# Side-chain changes in a minibinder for a bacterial HMA domain

The target was a bacterial protein containing an HMA (heavy-metal-associated) domain. The site lay along a helical stretch of that domain and the neighboring loops and strands, facing the second and third helices of a 92-residue minibinder.

Target sequence: MTEITLSVPEIHCRHCKMSIEWAASAVPGVTRAEVDIPSATVALAFEPPATLGQIVAAIEGEGYAVPAQG

Starting binder: SNKEFKEALLKKIDEMISMVESMKEELLKKGKDEKEVILIFDFFIDRLRDVKRKVEKISLSDSKALREEREILIQAEKIIEEQFEEILAENN

Co-folded model of the target and the binder:
Amino acid sequence: MTEITLSVPEIHCRHCKMSIEWAASAVPGVTRAEVDIPSATVALAFEPPATLGQIVAAIEGEGYAVPAQG
Amino acid sequence: SNKEFKEALLKKIDEMISMVESMKEELLKKGKDEKEVILIFDFFIDRLRDVKRKVEKISLSDSKALREEREILIQAEKIIEEQFEEILAENN
Repeated sequence: MTEITLSVPEIHCRHCKMSIEWAASAVPGVTRAEVDIPSATVALAFEPPATLGQIVAAIEGEGYAVPAQG
Repeated sequence: SNKEFKEALLKKIDEMISMVESMKEELLKKGKDEKEVILIFDFFIDRLRDVKRKVEKISLSDSKALREEREILIQAEKIIEEQFEEILAENN
């Protein structure tokens, strides 16, 4: 089980939240994806076969840039 | 059986689409922001229709793919219910 929080600065509204939560949760192995609109973050919990790269790709596929997280 | 499992998934998806349509109608009747309600709940309907089309194409021999779609539906239901509750709780 991996837990990580991503900063996604383009998050501003409920549509952003649901699009991101849906796309991330659809990656096999993701067990939690929660957007916090005020902080513009995505809290993730996942395990194999999911990888962070797949989750980031899913979020970017919805049109949201995910800056390098370090 | 995988056939019964796939049929149950398809039935569940149809039930979820009906639930989302009812939620949309309820929020509009309660005077919530019409543009936002339509945007959010039509998004859910479109995504559920996409899942249904995907499940329809999954081979009966691919038990793993069927289980993965079931997990997607479980998480989708939580997302939908949370959005509904949040909008329902807002002051008009």

All structures and binding outcomes here were computed, and none was tested by experiment. Each trial changed the parent sequence, meaning the best binder so far, and was compared with it.

## Glu36Tyr + Ile72Gln

The binder's Glu36, on helix 2, formed a salt bridge with the target's Arg14, while Ile72, on helix 3, rested against the target's Ala26. With tyrosine and glutamine in their places, the design was expected to be a weaker binder. Tyr36 hydrogen-bonded to Arg14, and Gln72 still touched Ala26. Either losing the charge pair or putting a polar group beside alanine could have been responsible.

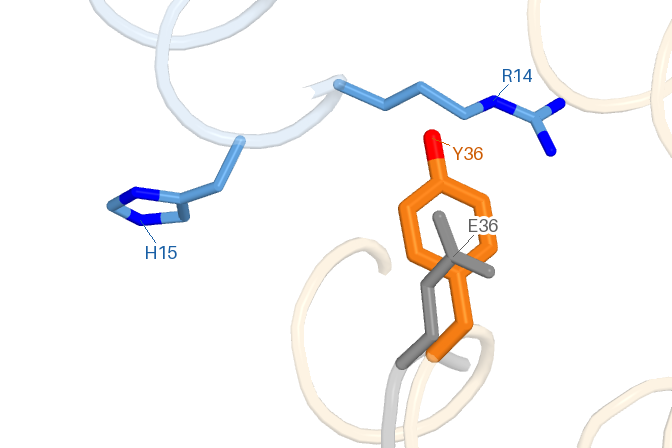
Glu36Tyr near the target's Arg14 and His15, with the old side chain in gray, the new one in orange and target residues in blue. Each close-up shows one of several predicted models, with close polar atoms joined by dashes; the description keeps to bonds found in a majority of the models.

## Leu39Met + Ala76Gln

Leu39, on helix 2, lay against the target's His15, and Ala76, on helix 3, against its Trp22. Changing them to methionine and glutamine gave what was expected to be a much stronger binder, which became the parent sequence. Both kept their partners, although the binder's Gln75 lost its hydrogen bonds to the target backbone. The longer side chains may have filled the interface better, but their contributions could not be separated.

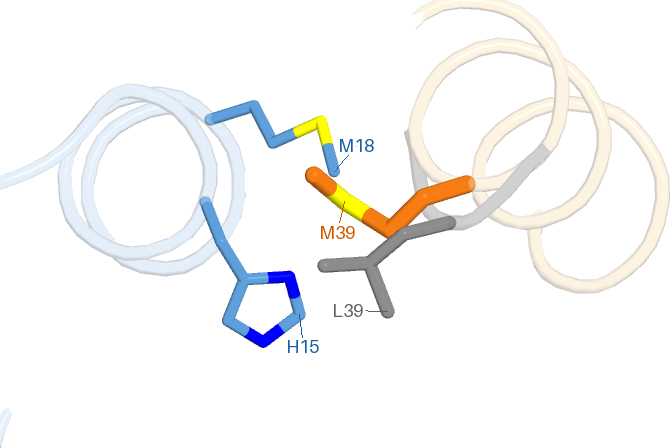
Leu39Met beside the target's His15 and Met18.

## Ile72Phe

Ile72, still against the target's Ala26, was changed to phenylalanine. The expected result was a weaker binder. The ring reached the target's Trp22 and Ser25 as well, but the binder's Gln75 and Ile79 lost their contacts with the target's Thr31 and Glu21. Its bulk probably displaced the neighboring packing.

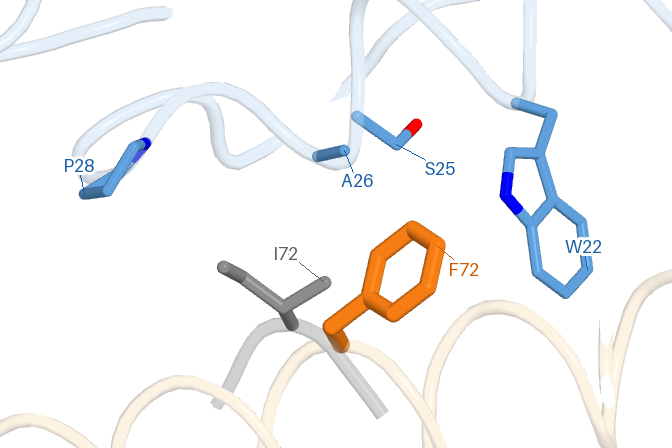
Ile72Phe among the target's Trp22, Ser25, Ala26 and Pro28.

## Gln76Met

Gln76, which leaned on the target's Trp22, became methionine. This design was expected to be a far weaker binder, even though Met76 also touched Trp22. The contacts did little to explain so large a drop, but since the two side chains are similar in length, glutamine's polar amide may have mattered.

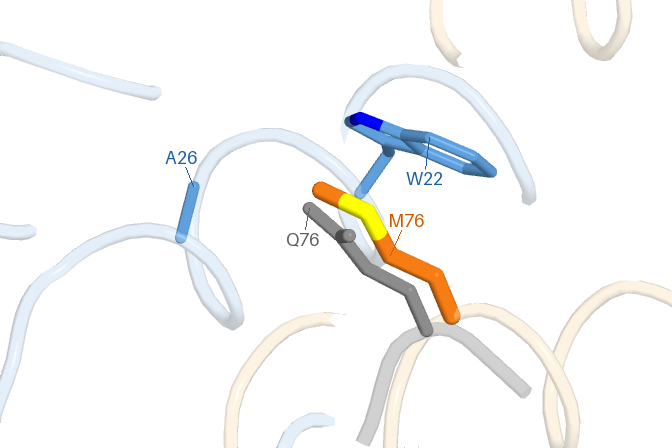
Gln76Met next to the target's Trp22 and Ala26.

## Glu36Gln + Ile72Met

Glutamine replaced Glu36, the salt-bridge partner of the target's Arg14, and methionine replaced Ile72 beside the target's Ala26. A much weaker binder was expected. Gln36 made only a neutral hydrogen bond to Arg14, while Met72 extended to the target's Pro28. The lost charge and the more flexible side chain were both plausible causes.

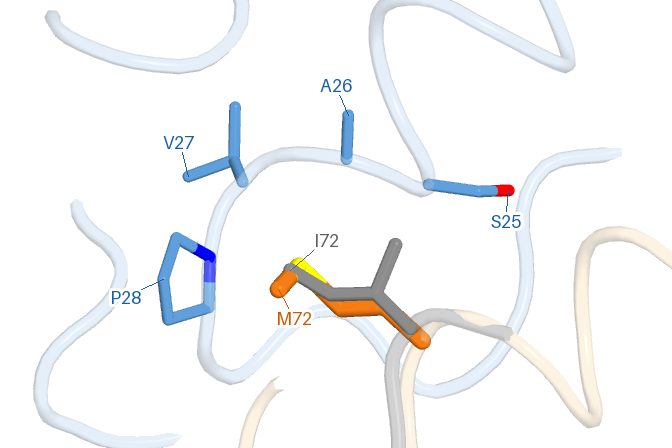
Ile72Met alongside the target's Ser25, Ala26, Val27 and Pro28.

## Glu68Leu + Ile79Leu

On helix 3, Glu68 touched the target's Pro28 and Ile79 its Glu21. With leucine at both positions, the design was expected to be a weaker binder. Each leucine kept the same partner, but the binder's Glu86 lost its salt bridge to the target's Arg14, perhaps because the helix settled differently.

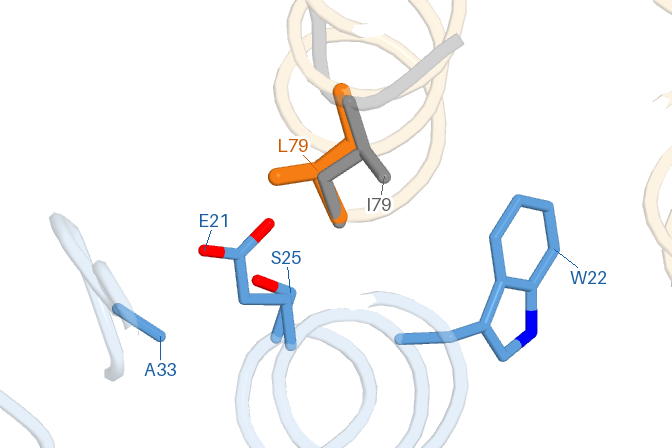
Ile79Leu with the target's Glu21, Trp22, Ser25 and Ala33.

## Val51Ile

Val51, on helix 2, only grazed the target's Trp22. Enlarging it to isoleucine was expected to make a weaker binder. Ile51 came no closer to real packing on the ring, and the scattered contact shifts elsewhere offered no clear explanation.

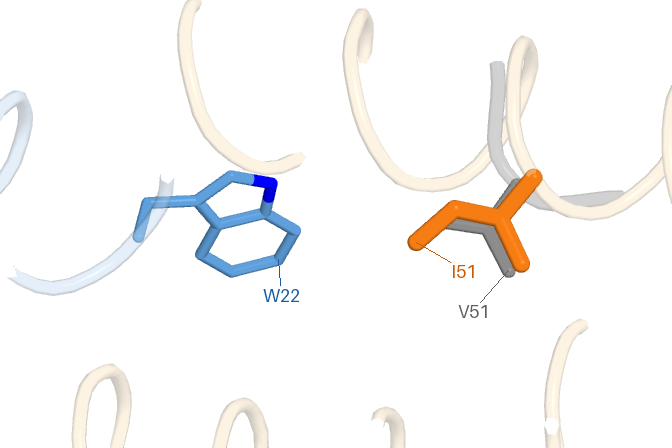
Val51Ile near the target's Trp22.

## Gln75Leu

Gln75, on helix 3, touched the target's Thr31 and had been without its backbone hydrogen bonds since the parent sequence last changed. With leucine here, the design was expected to be a stronger binder, and it became the new parent sequence. Leu75 nestled against the target's Ser25, Val30, Thr31 and Arg32, and the binder's Gln76 gained a hydrogen bond to Ser25. A nonpolar side chain probably suited this patch better than an amide lacking partners.

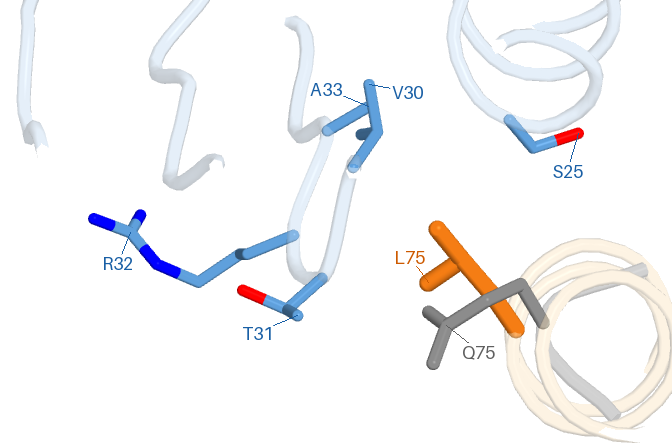
Gln75Leu against the target's Ser25, Val30, Thr31, Arg32 and Ala33.

## Arg49Lys

Arg49, on helix 2, had no lasting contact with the target and was changed to lysine. The design was expected to be an equally good binder, so the parent sequence stayed. Lys49 likewise stood clear of the target and preserved the positive charge.

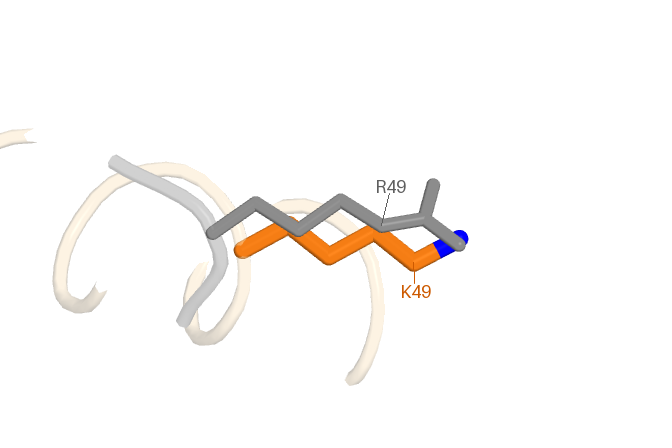
Arg49Lys, with no target residue near enough to be drawn.

## Glu68Gln

Glu68, beside the target's Pro28, became glutamine. Expected binding hardly moved, and the change was not kept. Gln68 made the same contact, suggesting that the charge mattered little next to an uncharged proline.

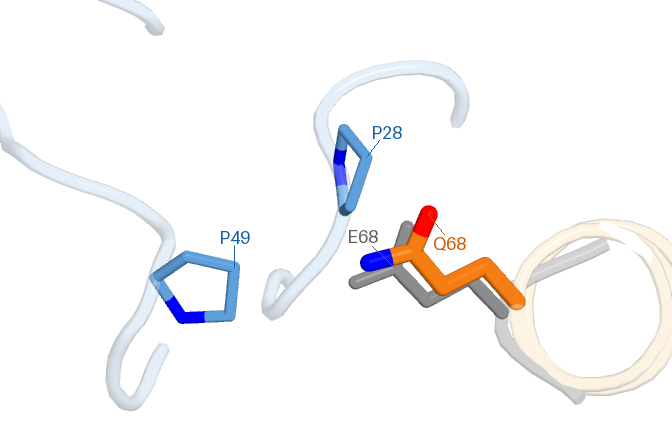
Glu68Gln near the target's Pro28 and Pro49.

## Gln76Met with Leu75 in place

Gln76 now both touched the target's Trp22 and hydrogen-bonded to its Ser25. Swapping in methionine produced what was expected to be a far weaker binder. Met76 contacted Trp22 and Ala26 but could not replace the hydrogen bond. That loss was probably only part of the reason, since methionine had also fared badly before the bond appeared.

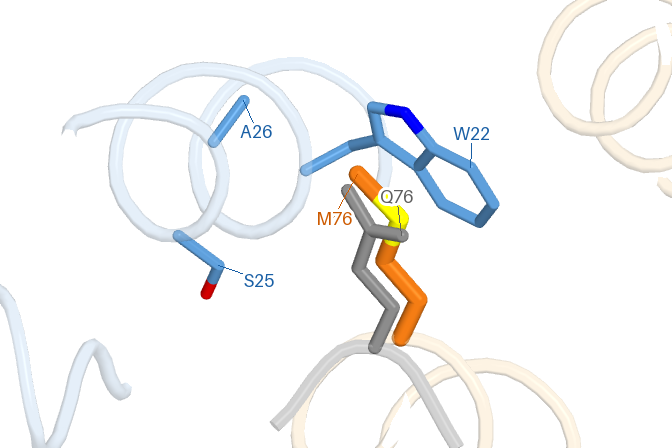
Gln76Met beside the target's Trp22, Ser25 and Ala26.

## Ile72Phe with Leu75 in place

Ile72, against the target's Ala26, was again changed to phenylalanine. This time a much weaker binder was expected. The ring once more spread over the target's Trp22, Ser25 and Ala26, while the binder's Ile79 lost touch with the target's Glu21, and Ile80 with Trp22. The added contacts seemed to come at the expense of helix 3's overall fit.

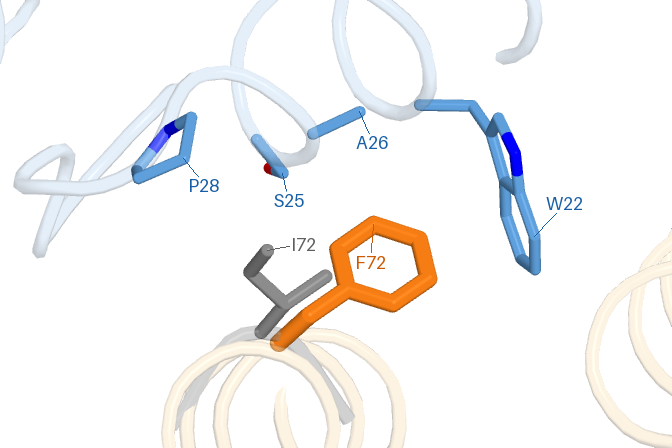
Ile72Phe with the target's Trp22, Ser25, Ala26 and Pro28.

## Gln76Ile

Isoleucine took the place of Gln76, the partner of the target's Trp22 and Ser25. The design was expected to be a far weaker binder. Ile76 kept the Trp22 contact without the Ser25 hydrogen bond, and the binder's Leu75 slipped off the target's Val30. As with methionine, a nonpolar side chain was apparently a poor substitute for the amide.

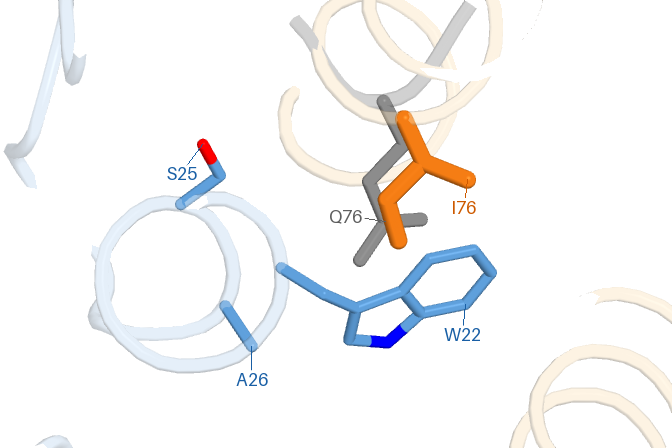
Gln76Ile next to the target's Trp22, Ser25 and Ala26.

## Ile72Leu + Glu86Trp

Ile72 sat on the target's Ala26, and Glu86, late in helix 3, was now paired with the target's Lys17. Changing them to leucine and tryptophan was expected to yield a weaker binder. Leu72 spread from the target's Ser25 to Pro28, and Trp86 lay against its Arg14, Lys17 and Ile37. However, the salt bridge vanished, as did a hydrogen bond from the binder's Gln83 to Arg14. These polar losses may have outweighed the extra packing, though neither change was tried alone.

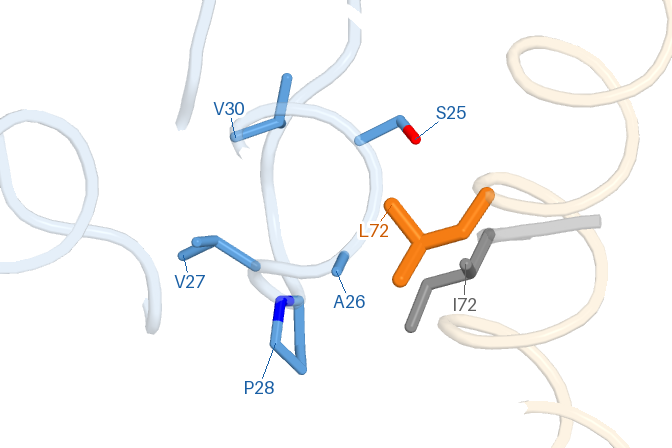
Ile72Leu along the target's Ser25, Ala26, Val27, Pro28 and Val30.

## Ile87Val

Ile87, near the end of helix 3, pressed against the target's Arg14. Trimmed to valine, it gave a design expected to be a stronger binder, and the change was carried forward. Val87 barely reached Arg14, while the binder's Phe43 gained contact with the target's Ser19, and Gln83 with its Met18. The smaller side chain may have let the helices seat more closely.

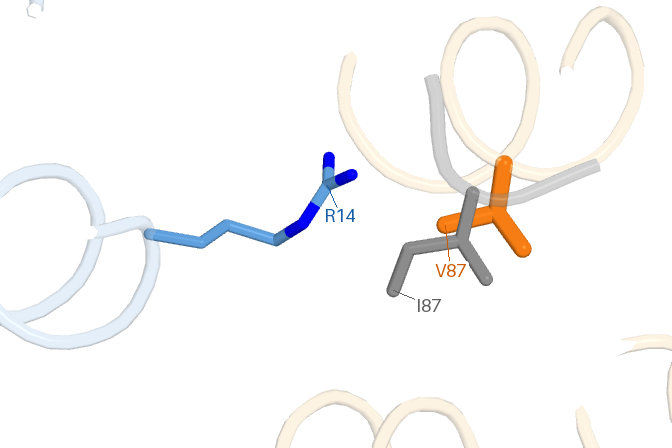
Ile87Val near the target's Arg14.

## Arg47Lys

Arg47, on helix 2, lay against the target's Trp22 and was changed to lysine. The design was expected to be neither a stronger nor a weaker binder, and arginine was retained. Lys47 also rested on the ring, so either long, positive side chain seemed to serve.

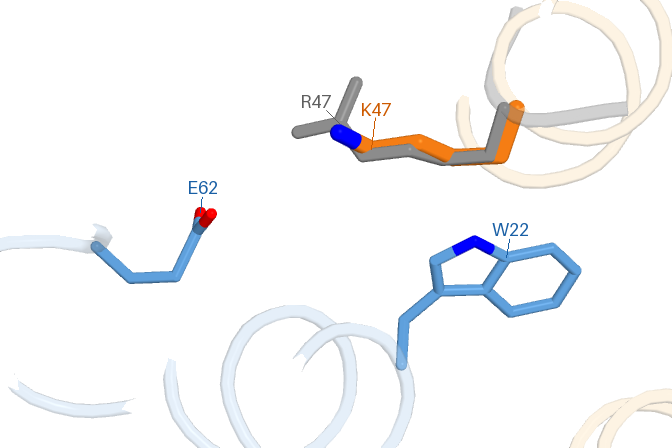
Arg47Lys with the target's Trp22 and Glu62.

## The final design

The best design carried Leu39Met + Gln75Leu + Ala76Gln + Ile87Val. It was expected to be a much stronger binder than the starting sequence, and its interface was predicted with confidence.

Final binder: SNKEFKEALLKKIDEMISMVESMKEELLKKGKDEKEVIMIFDFFIDRLRDVKRKVEKISLSDSKALREEREILILQEKIIEEQFEEVLAENN

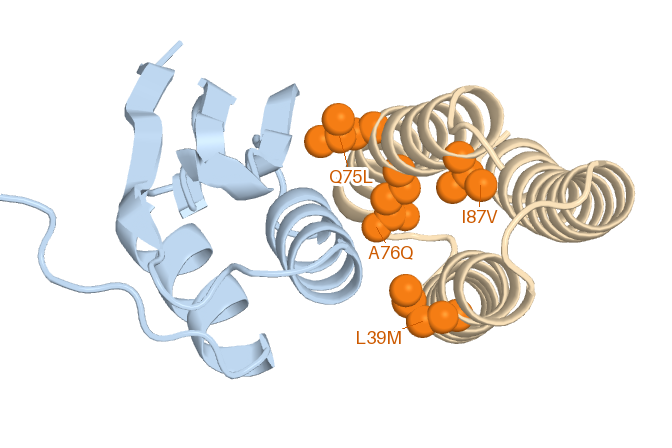
The final complex, with the target in pale blue, the binder in pale orange and the side chains that differ from the start as orange spheres.

## What this target wants from a binder

The predictions favored a largely nonpolar cover for the target's Met18 and Trp22. The binder's Met39, Ile40, Phe43, Phe44, Leu48, Ile79 and Ile80 supplied it, with arginine or lysine at position 47 alongside. Several of these were never varied, so their roles were inferred from contacts alone.

Near the target's Ser25 and Ala26, the predictions favored leucine at binder position 75, glutamine at 76 and isoleucine at 72. Methionine or isoleucine at 76 and phenylalanine at 72 were the clearest things to avoid, and enlarging Val51 also hurt.

Around the target's Arg14, the favored arrangement was a set of acidic binder residues, Glu36, Glu86 and Glu90, with a hydrogen bond from Gln83 and a small valine at 87. Designs that gave up the charge at 36 or 86 were predicted to bind more weakly, although each also carried a change at 72. Across the site, touching more of the target was no guarantee of better predicted binding.